# Editing a nanobody against a DUF4926 protein

The target is a DUF4926 domain-containing protein from a Chloroflexia bacterium.

Target sequence: MHEYDIVEVTSDHPELAPGLTSGTRGVIVDLPANSSVAAVEFALSGDIDVFLLDVGQLRPVNASNRQGFDISQD

Starting nanobody: EVQLVESGGGLVQPGGSLRLSCAASGFTFGDYWMSWVRQAPGKGLEWVSYIYDDGSRTNYADSVKGRFTISRDNSKNTLYLQMNSLRAEDTASYYCARIPSVSPPERVWGQGTLVTVSS

This is the structural model for those sequences.
């Protein structure tokens, strides 16, 4: 897991924002060394904000899944 | 009583500069990562910048990178935002905030200070 990776949350976090539910994707903007938290940017309901989340609550979504230059799905 | 009070907003021409300040009280300021967020008229909130609790690292949204500088003085419990090369799209209310987290999720924001960039 690295800075600027696309990640998704693995649980709901309604205490932070109503739209921050399991599977919501965000971008890591800061991953401090020797810390269990990451700063993650989310676009939620017209807001673009940064939240501190435990890295254990995040799952990487490899950006190459969407950067293969082919947007077809089946 | 946790309080954040922003100041320094105003009317400025494109290409101009402003320096925003945020006075913090009622909590241990040096223990928290701090941020500036903004809200343009009729739009949602947008994070602008944040700074580590000890000031050792900063980060910026792409839209302001290279133009804005966040800083803090923990001895004065004050957060700053130097805004240079201002553009019309920077027009917004600017809020000083602690970065929200899962524990505790309490949102702490100031009242905001309005920045209008207009020719």
């Amino acid at each position: 897991m690295h800075e600027y990776d696309i990640v998704e949350v693995t649980s709901d976090h309604p205490e932070l924002a109503p739209g921050l539910t399991s599977g919501t994707r965000g971008v890591i903007v800061d991953l401090p060394a020797n810390s269990s938290v990451a700063a993650v940017e989310f676009a939620l309901s017209g807001d673009i904000d940064v939240f501190l989340l435990d890295v254990g609550q995040l799952r990487p979504v490899n950006a190459s899944n969407r950067q293969g230059f082919d947007i077809s799905q089946d | 009583e946790v309080q954040l009070v922003e100041s320094g907003g105003g009317l400025v021409q494109p290409g101009g500069s402003l320096r925003l300040s945020c006075a913090a009280s009622g909590f241990t300021f040096g223990d928290y990562w701090m941020s500036w967020v903004r809200q343009a008229p009729g739009k949602g909130l947008e994070w602008v910048s944040y700074i580590y609790d000890d000031g050792s690292r900063t980060n910026y949204a792409d839209s302001v990178k290279g133009r804005f500088t966040i800083s803090r003085d923990n001895s004065k419990n004050t957060l700053y935002l130097q805004m240079n090369s201002l553009r019309a799209e920077d027009t917004a209310s600017y809020y000083c905030a602690r970065i929200p987290s899962v524990s505790p999720p309490e949102r702490v924001w100031g009242q905001g200070t309005l920045v209008t960039v207009s020719s």

All structures and outcomes here come from computation, not from experiment.

## Round 1: Ile99→Val

What does Ile99→Val do in the binder's CDR3 loop (numbering sequentially along each chain)? The modelled interface improves, making this the running best. Isoleucine rests against the target's Phe51 and Leu52, while the shorter valine keeps only Leu52. Binder Arg107 also gains a salt bridge to target Asp49, so the benefit may be indirect.

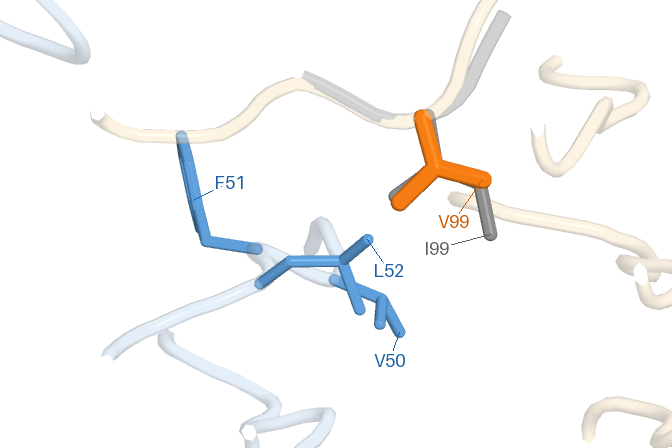
Ile99→Val, with the old side chain in gray, the new one in orange, and target Val50, Phe51 and Leu52 in blue. Throughout, dashed lines are the polar contacts of just the one model drawn; a bond that most other predictions lack is treated as absent in the text.

## Round 2: Val102→Ala + Pro105→Leu

How does CDR3 take Val102→Ala + Pro105→Leu? The variant ranks far worse and is dropped. Val102 had touched target Leu16, and Pro105 target Glu15, but now the binder cannot be placed reliably. A smaller hydrophobic side chain or a looser loop could be responsible.

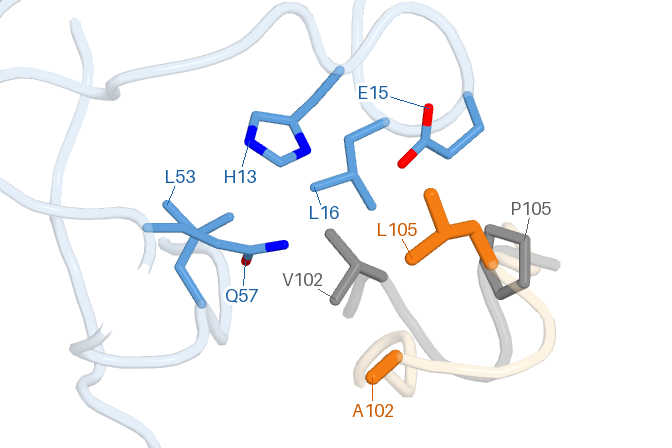
Val102→Ala + Pro105→Leu, overlaid on the earlier pose near target Glu15 and Leu16.

## Round 3: Arg57→His + Pro104→Ser

What about Arg57→His + Pro104→Ser, in CDR2 and CDR3? Computed binding goes up, and both edits stay. Arginine's salt bridges to target Glu3 and Asp30 give way to a histidine hydrogen bond with Asp30. Position 104 has no lasting contact either way, but nearby Val102 moves from target Leu16 to Leu53 and pairs its backbone with Leu52. Removing the proline may let the loop settle, though neither edit is tested alone.

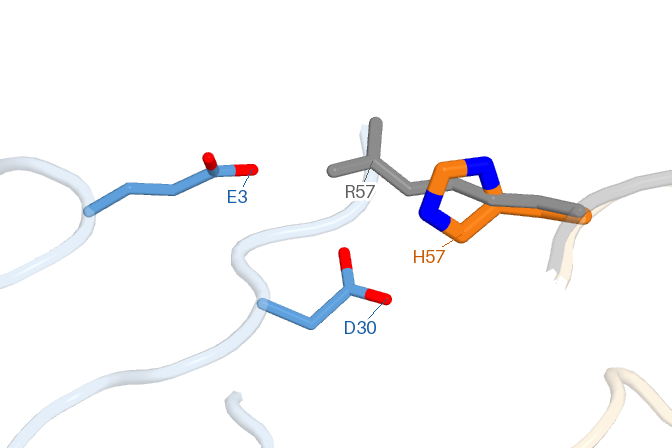
Arg57→His beside target Glu3 and Asp30.

## Round 4: Pro100→Ser + Arg107→Val

Where does Pro100→Ser + Arg107→Val leave CDR3? The pair is predicted to be strongly deleterious and is discarded. Both original residues lay against target Phe51, with Pro100 also bonding to the Leu52 backbone and Arg107 to Asp49 and the Leu16 backbone. Valine cannot supply arginine's polar bonds, but no dependable structure emerges to confirm that explanation.

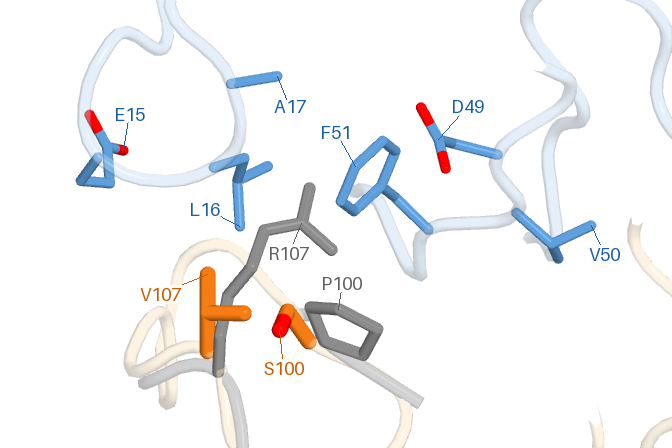
Pro100→Ser + Arg107→Val near target Leu16, Asp49 and Phe51.

## Round 5: Pro100→Gln + Val102→Ile

What comes of Pro100→Gln + Val102→Ile in the same loop? The modelled interaction gets stronger, and both join the running best. Gln100 preserves proline's contacts with target Phe51 and Leu52 and adds a hydrogen bond to the Leu16 backbone. The larger Ile102 keeps target Leu52 and Leu53 while reaching His13 and Leu16, plausibly filling this largely hydrophobic patch better.

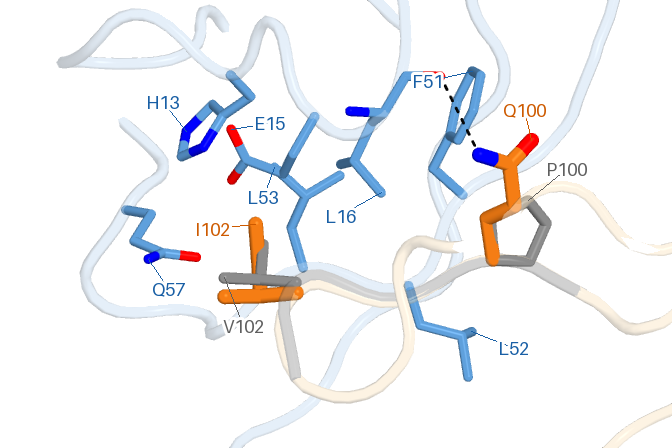
Pro100→Gln + Val102→Ile among target His13, Leu16, Phe51, Leu52 and Leu53.

## Round 6: Val99→Thr + Ser101→Gly

How does Val99→Thr + Ser101→Gly fare in CDR3? Computed binding goes down sharply, so neither is kept. Val99 and Ser101 both leaned on target Leu52, and the variant finds no convincing placement. Threonine's hydroxyl may suit that leucine poorly, while glycine removes a side chain and adds flexibility.

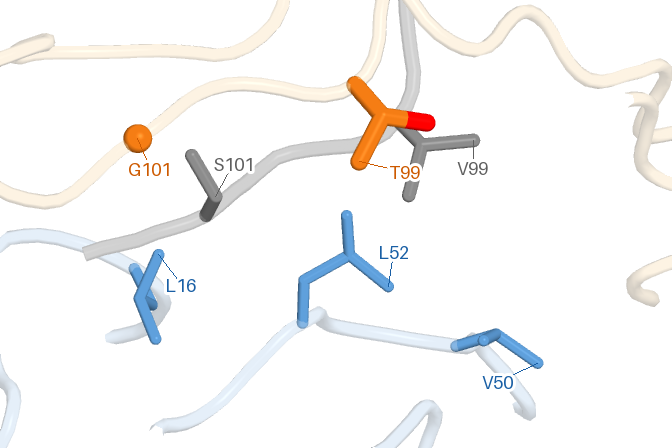
Val99→Thr + Ser101→Gly, overlaid on the earlier pose near target Val50 and Leu52.

## Round 7: Val99→Ala + Ser101→Asn

And Val99→Ala + Ser101→Asn at the same positions? This ranks far worse too and is set aside. Alanine may be too short to reach target Leu52, or asparagine too bulky and polar beside it, but the modelled complex is too uncertain to tell.

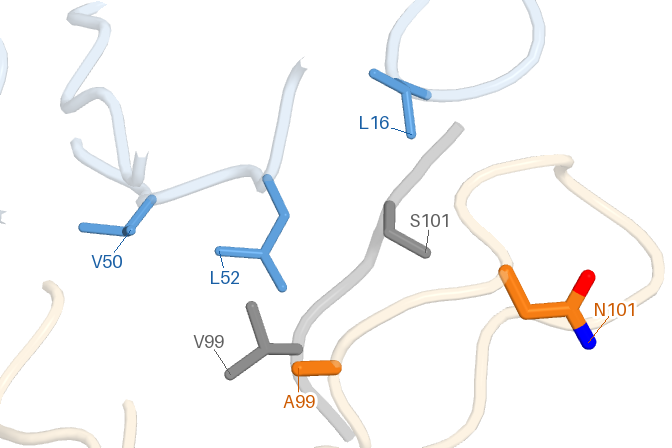
Val99→Ala + Ser101→Asn, overlaid on the earlier pose near target Val50 and Leu52.

## Round 8: Ile102→Thr + Arg107→Lys

What follows from Ile102→Thr + Arg107→Lys in CDR3? The pair is predicted to be beneficial and is carried forward. Thr102 gives up target His13, retains Leu16, Leu53 and the backbone bond to Leu52, and adds a hydrogen bond to Gln57. Branched yet polar, threonine seems to suit this mixed surface, although binder Gln100 loses its bond to target Leu16. Arg107 has no persistent contact by this stage, and neither does lysine.

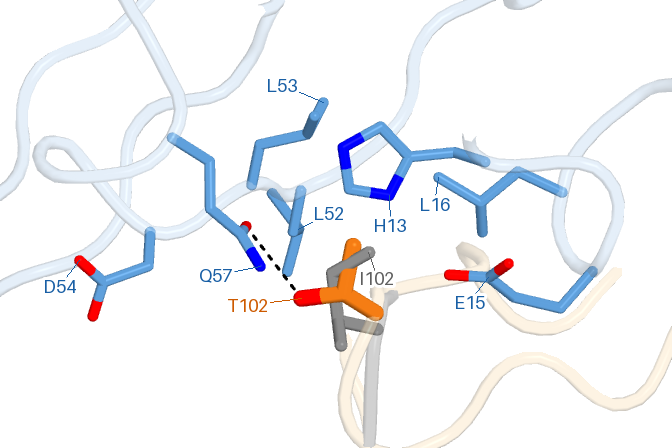
Ile102→Thr among target His13, Leu16, Leu53 and Gln57.

## Round 9: Tyr52→Asn

What does Tyr52→Asn do on its own in CDR2? The modelled interface deteriorates badly, so tyrosine stays. It hydrogen-bonds to target Asp30 and lies against Asp30 and Pro32, whereas the short asparagine holds neither. Binder His57 engages Asp30, but framework Leu45 loses target Asp47 and Ile48, suggesting that the ring helps seat the whole nanobody.

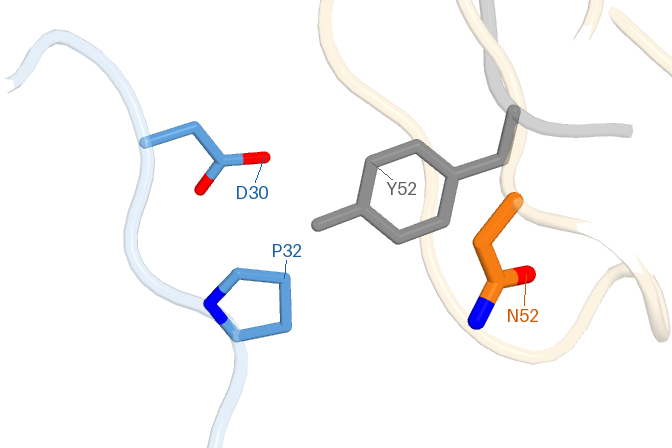
Tyr52→Asn beside target Asp30 and Pro32.

## Round 10: Tyr50→Leu + His57→Tyr

What if Tyr50→Leu + His57→Tyr moves a tyrosine along CDR2? The design ranks far worse and is dropped. Tyr50 bonded to target Asp30 and touched Val50, while leucine only grazes Asp30 and Ala39. Tyr57 bonds to Asp30, which His57 by now only brushes, but that apparently cannot compensate. Binder Trp47 and Thr102 also lose their bonds to target Glu41 and Leu52, respectively.

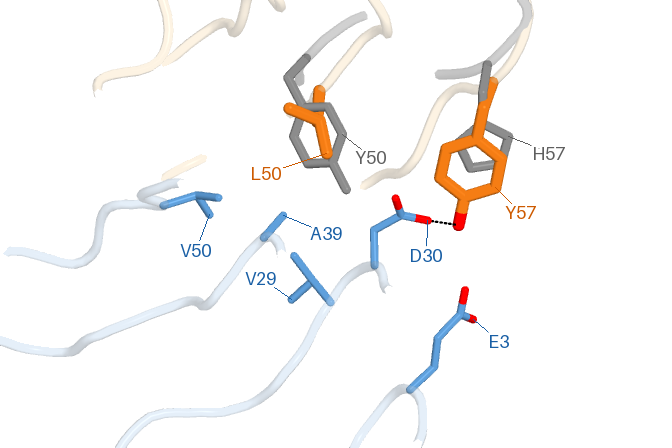
Tyr50→Leu + His57→Tyr near target Asp30, Ala39 and Val50.

## Round 11: Ser101→Gly + Pro105→Asn

How does CDR3 respond to Ser101→Gly + Pro105→Asn? The modelled interaction gets much weaker, and the running best stands. Ser101 had met target Leu52, and Pro105 target Glu15. Both edits could loosen the loop, though without a trustworthy pose that remains a guess.

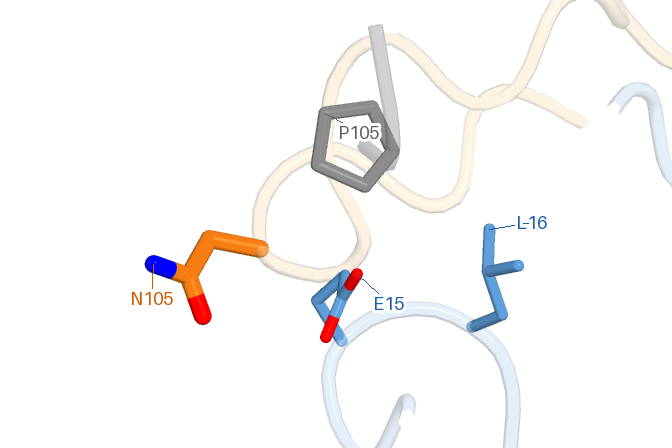
Pro105→Asn, overlaid on the earlier pose near target Glu15 and Leu16.

## Round 12: Tyr50→Asn + Tyr52→Trp

What happens with Tyr50→Asn + Tyr52→Trp in CDR2? Computed binding falls steeply, and neither edit survives. The tyrosines had each hydrogen-bonded to target Asp30, and no reliable arrangement appears without them. Keeping an aromatic ring at 52 seems insufficient, at least alongside Asn50.

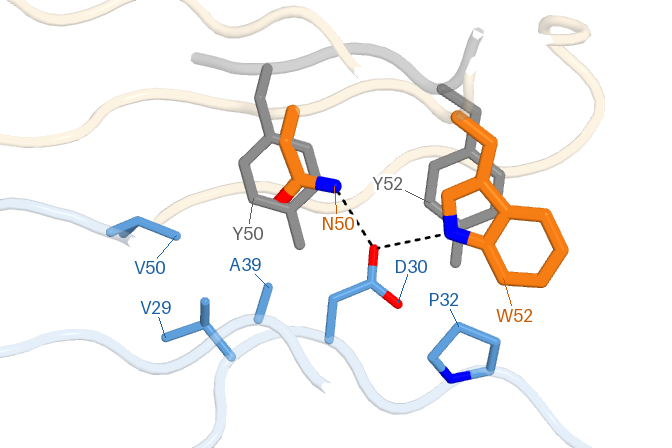
Tyr50→Asn + Tyr52→Trp near target Asp30, Pro32 and Val50.

## Round 13: Tyr50→Met + Tyr52→Met

How about Tyr50→Met + Tyr52→Met? The pair is predicted to be highly deleterious and is rejected. Met50 reaches target Ala39 and Val50, and Met52 skims Pro32, but neither has a hydroxyl to offer Asp30. Despite new contacts elsewhere, binder Trp47 loses target Glu41, Ile48 and Asp49. Hydrophobic bulk alone appears a poor substitute.

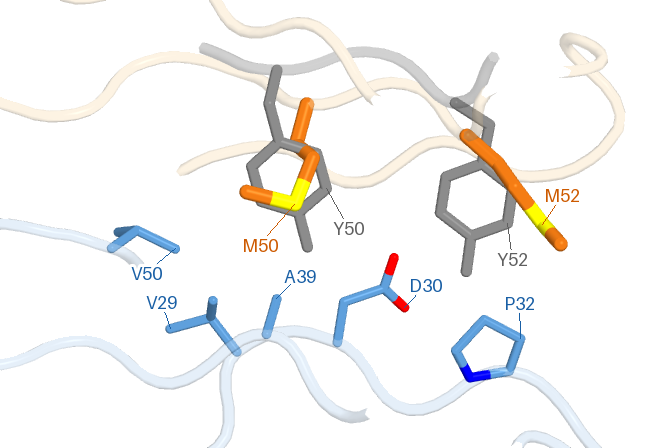
Tyr50→Met + Tyr52→Met near target Asp30, Pro32, Ala39 and Val50.

## Round 14: Asn59→Lys

What does a positive charge from Asn59→Lys do in CDR2? It ranks worse, so asparagine remains. Lysine keeps the hydrogen bond to the target's Val29 backbone and adds a salt bridge to Glu3 and contact with Asp30. These apparent gains do not explain the result.

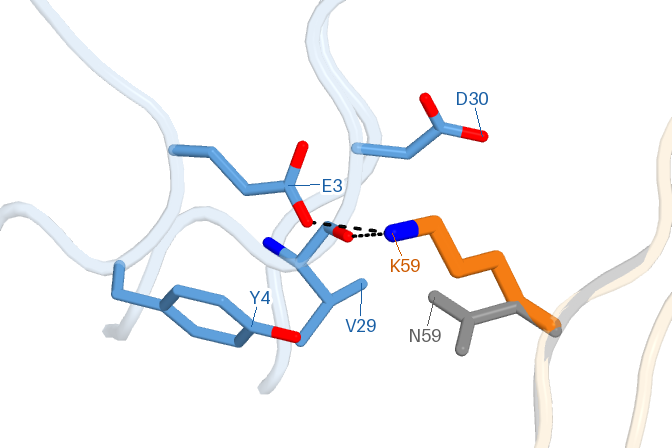
Asn59→Lys beside target Glu3, Val29 and Asp30.

## Round 15: Tyr50→Phe + Gln100→Arg

Where does Tyr50→Phe + Gln100→Arg lead, across CDR2 and CDR3? The modelled interface deteriorates, and the pair is dropped. Phe50 nestles among target Val29, Asp30, Ala39 and Val50 but cannot hydrogen-bond to Asp30. Arg100 keeps glutamine's contacts and adds bonds to the target backbone at Glu15 and Leu16, while binder Thr102 loses Leu16. The missing hydroxyl is a plausible cause, but arginine could contribute.

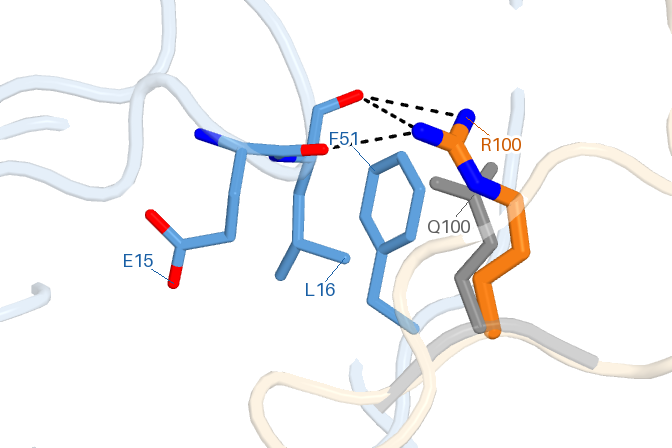
Gln100→Arg beside target Glu15, Leu16 and Phe51.

## Round 16: Tyr50→Arg + Thr102→Ile

How does Tyr50→Arg + Thr102→Ile play out in those loops? It ranks far worse and is not kept. Tyr50 and Thr102 had bonded to target Asp30 and Gln57, respectively, and the variant has no well-defined pose. Since Ile102 served in an earlier running best, Arg50 is the likelier cause.

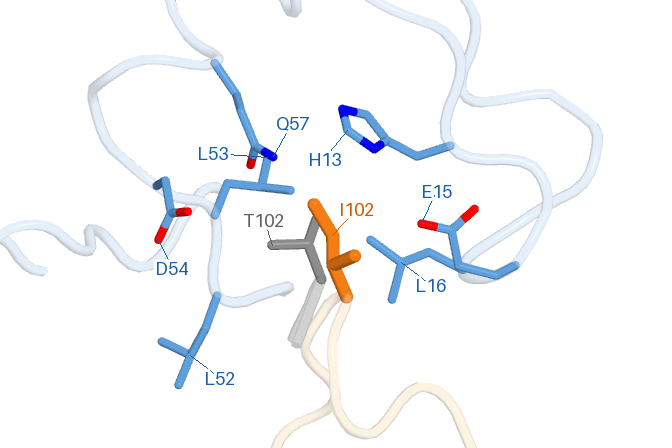
Thr102→Ile among target Leu16, Leu53 and Gln57.

## Round 17: Tyr52→Arg + Gln100→Ala

What is the effect of Tyr52→Arg + Gln100→Ala? The modelled interaction weakens greatly, leaving the running best unchanged. Arg52 forms a salt bridge with target Asp30 and still touches Pro32, and Ala100 retains Phe51 and Leu52. However, binder Tyr50 slips off target Val50, and Thr102 off target Leu16. Matching charge may not make up for altered shape.

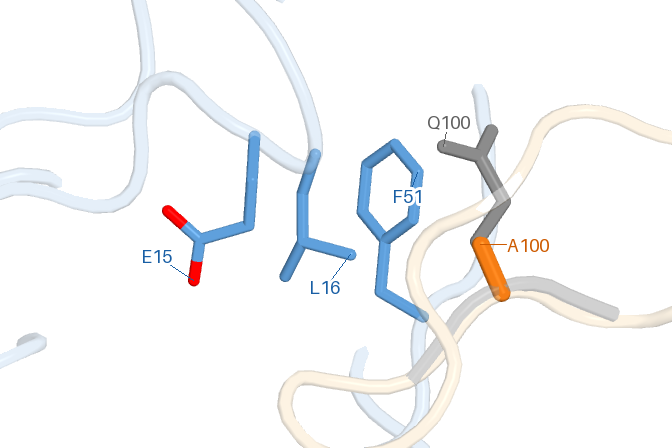
Gln100→Ala beside target Glu15, Leu16 and Phe51.

## Round 18: Tyr50→Asn + Tyr52→Lys

What does the polar pair Tyr50→Asn + Tyr52→Lys do in CDR2? Computed binding drops a long way, and both are discarded. Asn50 still bonds to target Asp30 but misses Val50, and Lys52 keeps only Pro32. Framework Leu45 and Trp47 lose hydrogen bonds to the target, again hinting that the tyrosines help position the binder.

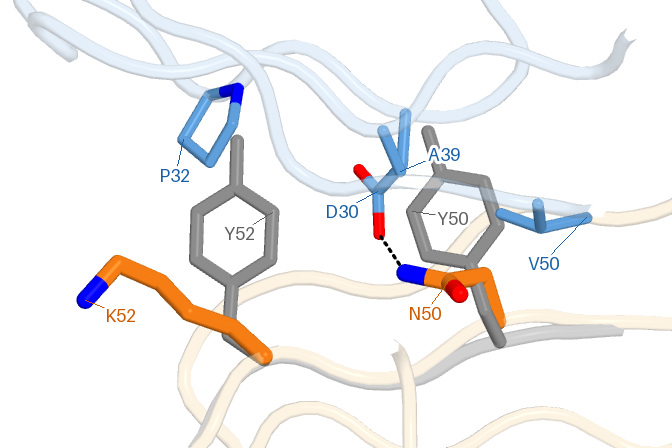
Tyr50→Asn + Tyr52→Lys near target Asp30, Pro32 and Val50, with the earlier binder overlaid on the new pose.

## The resulting design

The overall best comes from round 8. It carries Arg57→His + Ile99→Val + Pro100→Gln + Val102→Thr + Pro104→Ser + Arg107→Lys, ranks far better than the start, and has a confidently predicted interface.

Final sequence: EVQLVESGGGLVQPGGSLRLSCAASGFTFGDYWMSWVRQAPGKGLEWVSYIYDDGSHTNYADSVKGRFTISRDNSKNTLYLQMNSLRAEDTASYYCARVQSTSSPEKVWGQGTLVTVSS

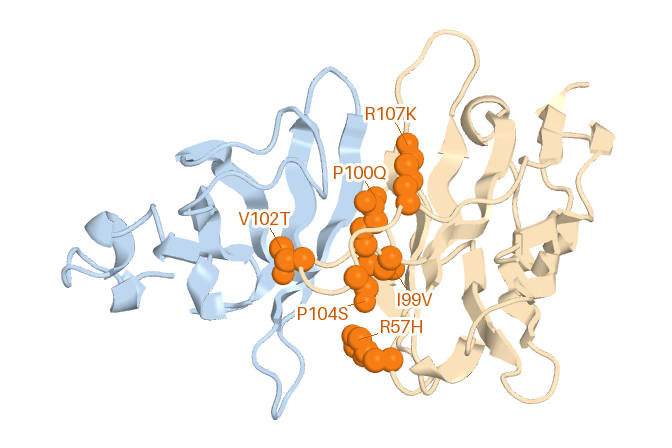
The final complex, with the target in pale blue, the binder in pale orange and the changed side chains as orange spheres.

## What this target wants from a binder

The predictions favor tyrosines at binder positions 50 and 52. They hydrogen-bond to target Asp30, and their rings meet Val50 and Pro32. Every variant that replaces either ranks worse, although only Tyr52→Asn is tested alone.

In CDR3, they favor backbone pairing with target Leu52 through positions 100 and 102. The preferred side chains are a compact hydrophobic Val99 and a small Ser101 against target Leu52, Gln100 against Phe51, and a branched, polar Thr102 between Leu16, Leu53 and Gln57.

Binder Leu45 and Trp47 hold the target strand from Asp47 to Val50, and Trp33 covers target Pro32 and Leu52. These positions are never edited, so their alternatives are unknown.

The predictions discourage adding positive charge just to make salt bridges: Asn59 outranks lysine, and the Arg52 variant fares poorly. Replacing Ser101 or Pro105 also looks risky, though that evidence comes entirely from paired edits.